Client: The target is a Regulator of ribonuclease activity B domain-containing protein from Cellulomonas sp. WB94: MEVGAVCPRLRPVDLESLVDQQRQKTAETWSVLLDHGLREGSPLDVETFFFADDEAAAVSLVEALAAEGTTATTESFQAKAGLFRKKTVWAVQADSALPVASLAVLADLTEAMVRQAARAGAVYDGWGAQIPES

The starting binder is a nanobody: QVKLQQSGGGLVQPGGSLRLSCAASESLSGPFLMGWYRQAPGNQRELVATILSNSNRIYADSVKGRFTISRDNAKNTVYLQMNNLEPGDTAVYYCNLEIRDEEEGDRDYWGQGTQVTVSS

How does it sit?

Consultant: The structures and binding effects here are computed, not measured, and may be mistaken. Numbering runs sequentially along each chain, with no antibody scheme.

The binder's CDR2 pairs backbone to backbone with a target strand, Arg57 and Tyr59 lying along target Trp127 to Ile131. Binder Leu52, Asn54, Asn56 and Ile58 face a target helix, as does Leu33 in CDR1. In CDR3, Arg100 forms a salt bridge with target Asp35.

Client: With that as the parent, what does Ile58Leu do? The isoleucine rests against target Val32, Leu33 and Ile131.

Consultant: Predicted binding is reduced. Leucine touches the same residues, so the contacts don't explain the loss; isoleucine's branching may simply fit better.

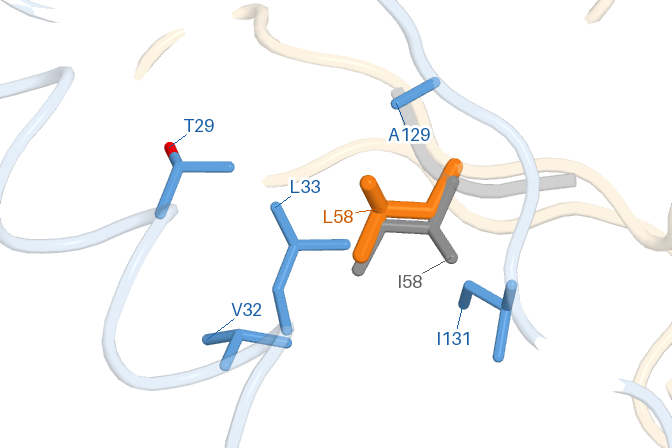
Ile58Leu, with the old side chain gray, the new one orange, and target residues including Val32, Leu33 and Ile131 blue. In every panel, a dashed line is a polar contact in that particular model; the description keeps to bonds found in a majority of the models.

Client: And Asn54Lys with Arg57Leu? Asn54 hydrogen-bonds to target Thr29 and the Lys25 backbone. Arg57 lies against target Phe49 and forms a salt bridge with Asp125.

Consultant: Predicted affinity decreases sharply, and the mutant has no reliable placement on the target. Losing both sets of polar contacts may be responsible, but the changes can't be separated.

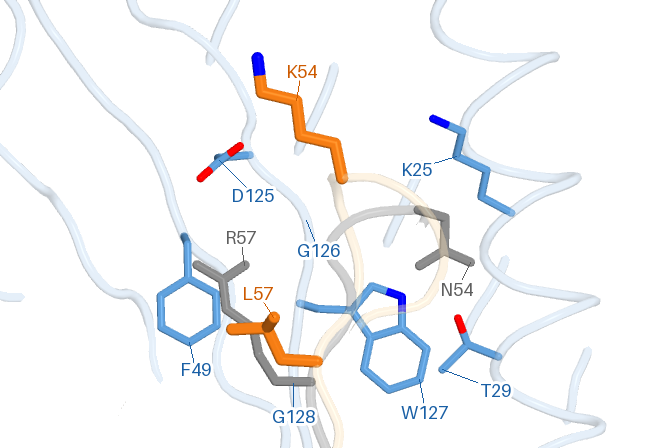
Asn54Lys and Arg57Leu, with target Lys25, Thr29, Phe49 and Asp125.

Client: What about Asn54His and Arg57Tyr, at those same helix and strand contacts?

Consultant: Predicted binding is greatly reduced. Histidine hydrogen-bonds to target Glu28 and tyrosine to target Glu47, which apparently can't replace the old bonds to Lys25, Thr29 and Asp125. Binder Leu52 also loses touch with target Val32.

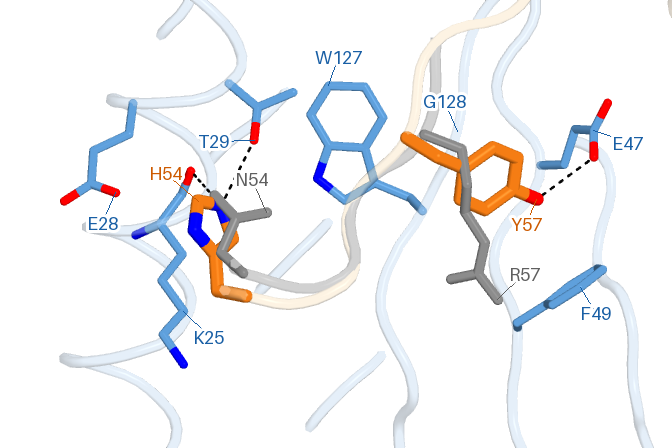
Asn54His and Arg57Tyr, with target Lys25, Glu28, Glu47 and Trp127.

Client: How about Leu52Lys plus Asn56Ser? Leu52 touches target Thr29 and Val32, while Asn56 hydrogen-bonds to target Thr29 and the Trp127 backbone.

Consultant: Predicted affinity decreases steeply, leaving the binding arrangement uncertain. Lysine may put charge against a nonpolar patch, and serine may be too short to link helix and strand. Either could be responsible.

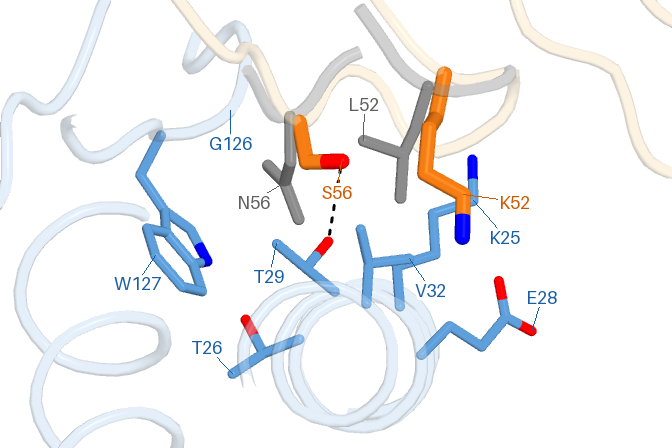
Leu52Lys and Asn56Ser, with target Thr29, Val32 and Trp127.

Client: What of Arg57Val alone, where arginine meets target Phe49 and Asp125?

Consultant: Predicted binding is reduced. Valine keeps the backbone pairing and the Phe49 contact but offers Asp125 nothing, suggesting that arginine's reach and charge matter.

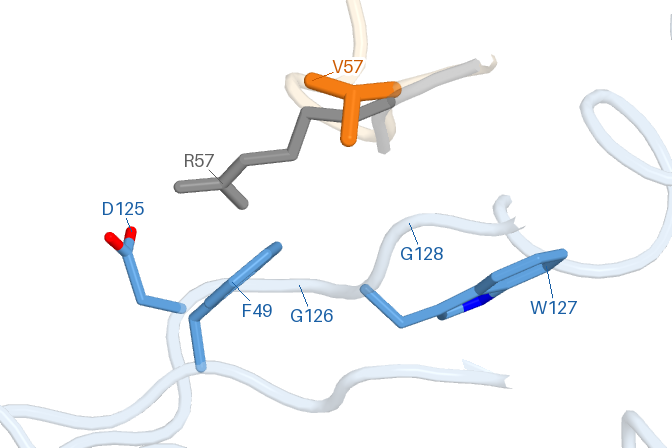
Arg57Val, with target Phe49, Asp125 and Trp127.

Client: Tyr59 pairs through its backbone with target Ala129 and Ile131. What happens with Tyr59Asp?

Consultant: Predicted binding is essentially unchanged, so the starting design remains the parent. Aspartate keeps the pairing and adds a hydrogen bond to target Gln130. The backbone seems to do most of the work here.

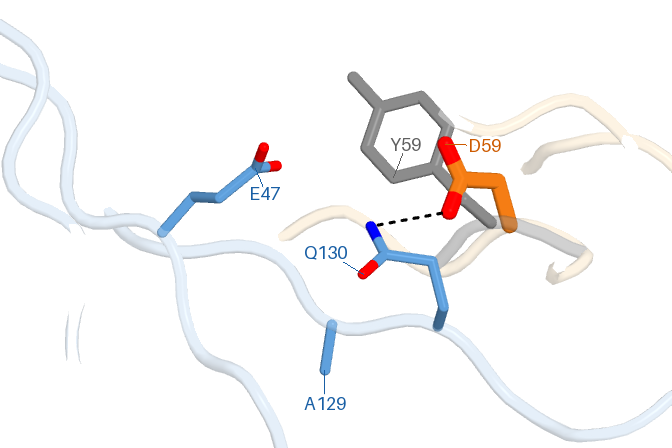
Tyr59Asp, with target Glu47, Ala129 and Gln130.

Client: And Ser55Gly? That CDR2 serine only grazes target Asp125 and Trp127.

Consultant: Predicted binding is improved, and this mutant becomes the parent. Glycine makes no lasting contact, but neighbouring Asn54 gains a hydrogen bond to target Glu28. Glycine's backbone freedom may let the loop settle better against the helix.

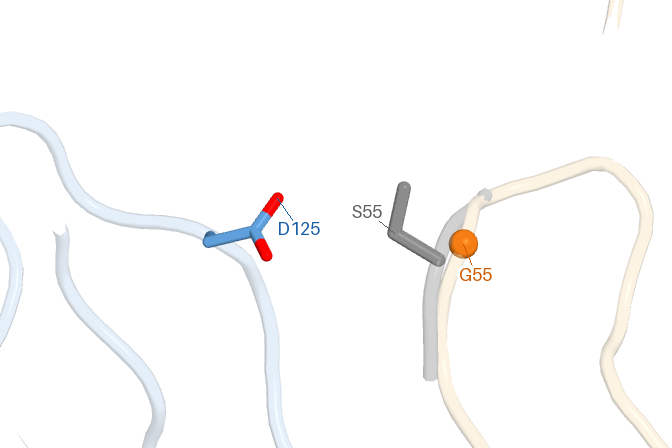
Ser55Gly, with target Asp125.

Client: What about Ser29Phe with Tyr59Phe? Ser29, in CDR1, has no persistent target contact, and Tyr59 makes that strand pairing.

Consultant: Predicted affinity increases, so both changes join Gly55 in the parent. Phe29 makes no lasting contact either, and Phe59 keeps the same backbone bonds. The contacts don't explain the gain, and neither change can take sole credit.

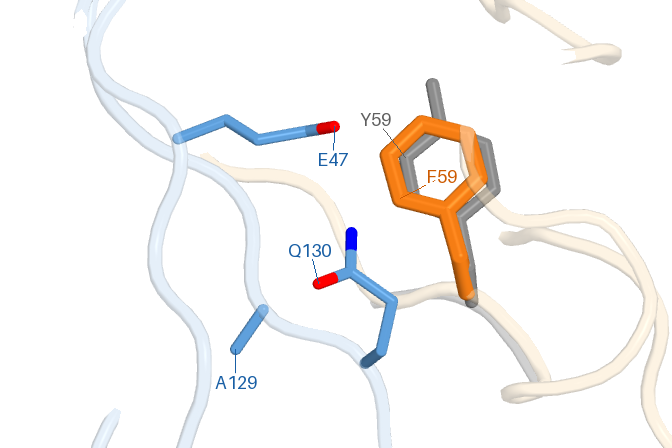
Tyr59Phe, with target Glu47, Ala129 and Gln130.

Client: How do Leu33Glu and Asn56Pro fare together? Binder Leu33 now lies against target Val32 and His36, and Asn56 links target Thr29 and Trp127.

Consultant: Predicted binding is much reduced, with no dependable model of the complex. Glutamate brings charge to a hydrophobic contact, while proline removes the amide and constrains the backbone. Either or both could hurt.

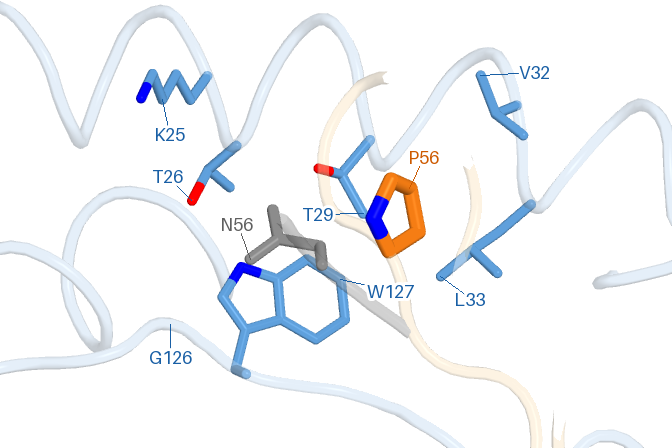
Asn56Pro, with target Thr29 and Trp127.

Client: Take Asn54Leu alone. The parent's asparagine hydrogen-bonds to target Glu28, Thr29 and the Lys25 backbone.

Consultant: There is a large decrease in predicted affinity. Leucine still touches Lys25 but makes none of those bonds. Since the side chains are similar in size, the polar amide is probably what counts.

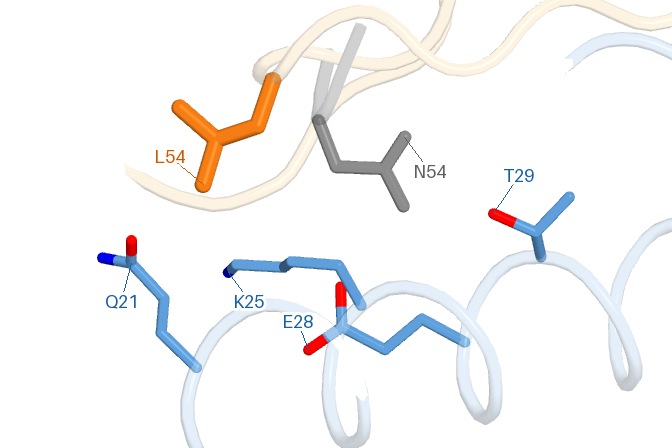
Asn54Leu, with target Lys25, Glu28 and Thr29.

Client: And Leu33Gly, at the binder's contact with target Val32 and His36?

Consultant: Predicted affinity decreases. Glycine has no side chain to cover that patch, and binder Arg100 loses its own contact with Val32. The leucine may support a small packing cluster.

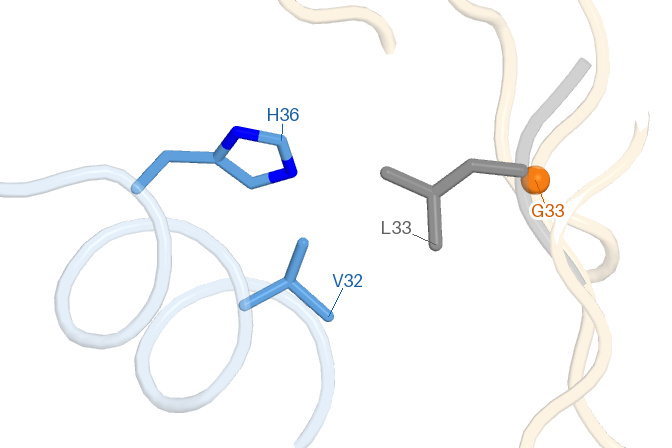
Binder Leu33Gly, with target Val32 and His36.

Client: Suppose Asn54Leu comes with Phe59Tyr, changing the helix-bonding asparagine and restoring tyrosine along the target strand?

Consultant: Predicted binding is strongly reduced. Tyrosine keeps the backbone pairing, leucine merely touches target Lys25, and binder Arg100 slips off target Val32. Asn54Leu is the likely cause, given its large effect alone.

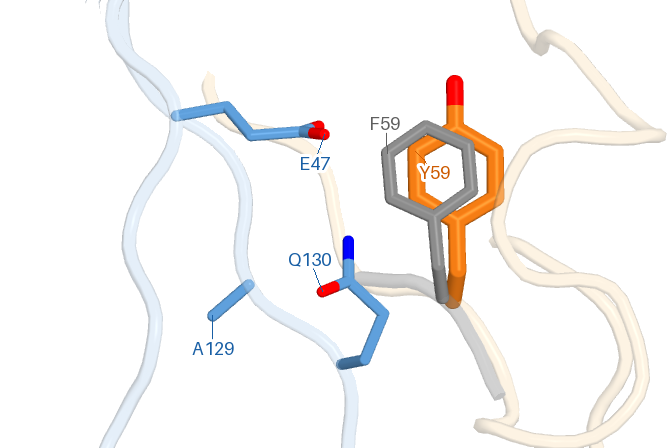
Phe59Tyr, with target Glu47, Ala129 and Gln130.

Client: What does Arg57Phe do, where arginine touches target Phe49 and bonds to Asp125?

Consultant: It decreases predicted affinity. The ring lies against target Phe49, Trp127 and Gly128, and the backbone pairing survives. As with valine, though, the Asp125 bonds are gone, and extra packing apparently doesn't compensate.

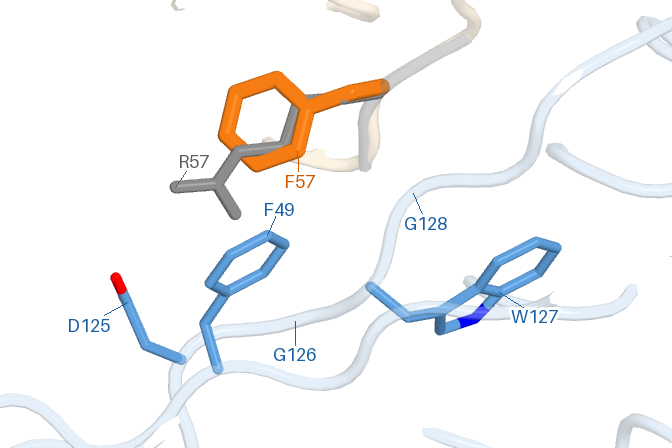
Arg57Phe, with target Phe49, Asp125, Trp127 and Gly128.

Client: And Asn54Phe, replacing the amide that bonds to target Lys25, Glu28 and Thr29?

Consultant: Predicted binding is greatly reduced. The ring leans on Lys25 and Glu28 without hydrogen-bonding. Like leucine, it suggests that nonpolar contact is a poor substitute here.

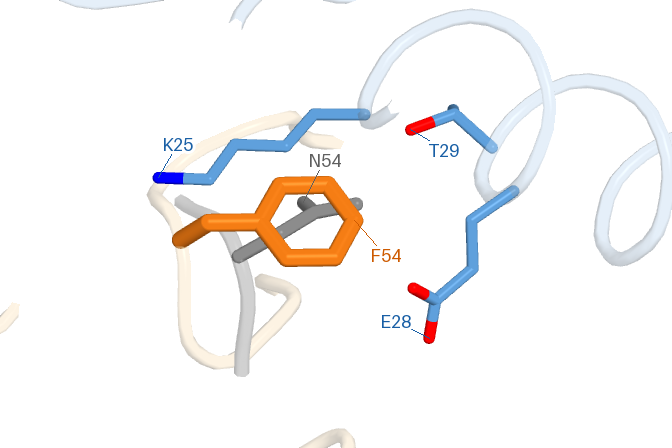
Asn54Phe, with target Lys25, Glu28 and Thr29.

Client: How about Leu52Val? The leucine sits on target Thr29 and Val32.

Consultant: For this mutant, predicted affinity decreases. Valine holds neither contact, probably because it is too short to reach the helix.

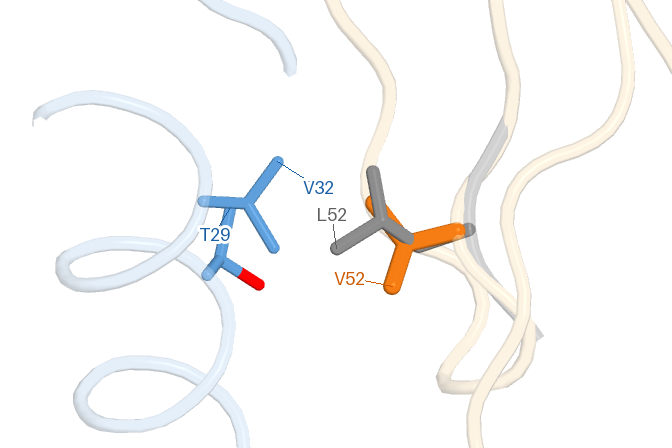
Leu52Val, with target Thr29 and Val32.

Client: What about Asn54Leu with Asn56Arg? Both asparagines bond to the target helix, and Asn56 also to the strand.

Consultant: Predicted binding is severely reduced, and no trustworthy arrangement emerges. Asn54Leu alone could account for a large loss, so arginine's share is unclear, though it may crowd the site.

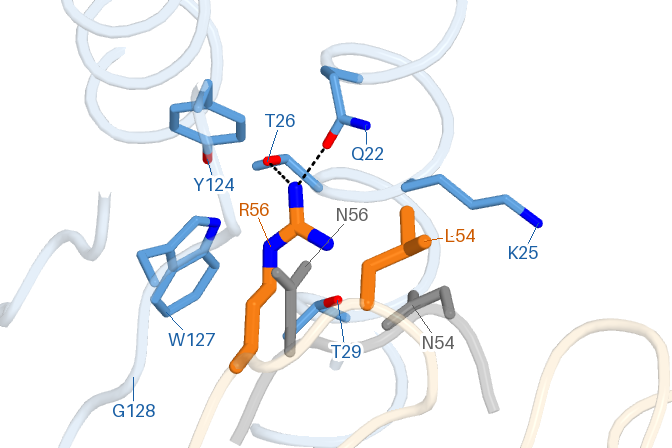
Asn54Leu and Asn56Arg, with target Lys25, Thr29 and Trp127.

Client: Which design comes out best overall?

Consultant: The parent carrying Ser29Phe, Ser55Gly and Tyr59Phe: QVKLQQSGGGLVQPGGSLRLSCAASESLFGPFLMGWYRQAPGNQRELVATILSNGNRIFADSVKGRFTISRDNAKNTVYLQMNNLEPGDTAVYYCNLEIRDEEEGDRDYWGQGTQVTVSS

Its predicted binding is greatly improved over the start, and its interface is modelled with confidence.

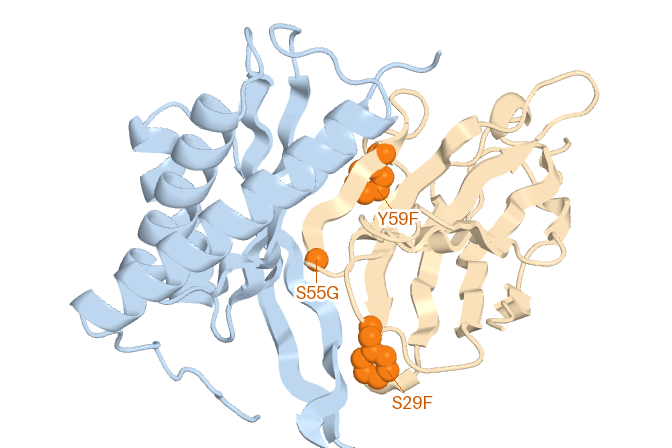
The final complex, target pale blue and binder pale orange, with Ser29Phe, Ser55Gly and Tyr59Phe as orange spheres.

Client: So what does this target want from a binder?

Consultant: The predictions favor a CDR2 that pairs with the target strand while gripping the helix. On the binder, that means Asn54 for hydrogen bonds to the helix and Arg57 for the salt bridge to target Asp125. Asn56, linking helix and strand, looks worth keeping, although it is never changed alone. Binder Leu33, Leu52 and Ile58 supply hydrophobic side chains of suitable length and shape around target Val32.

Glycine is favored at binder position 55. Position 59 pairs through its backbone and tolerates varied side chains, with Phe59 and Phe29 favored together. The predictions argue against nonpolar replacements at 54 or 57, shorter side chains at 33 or 52, and even swapping isoleucine for leucine at 58.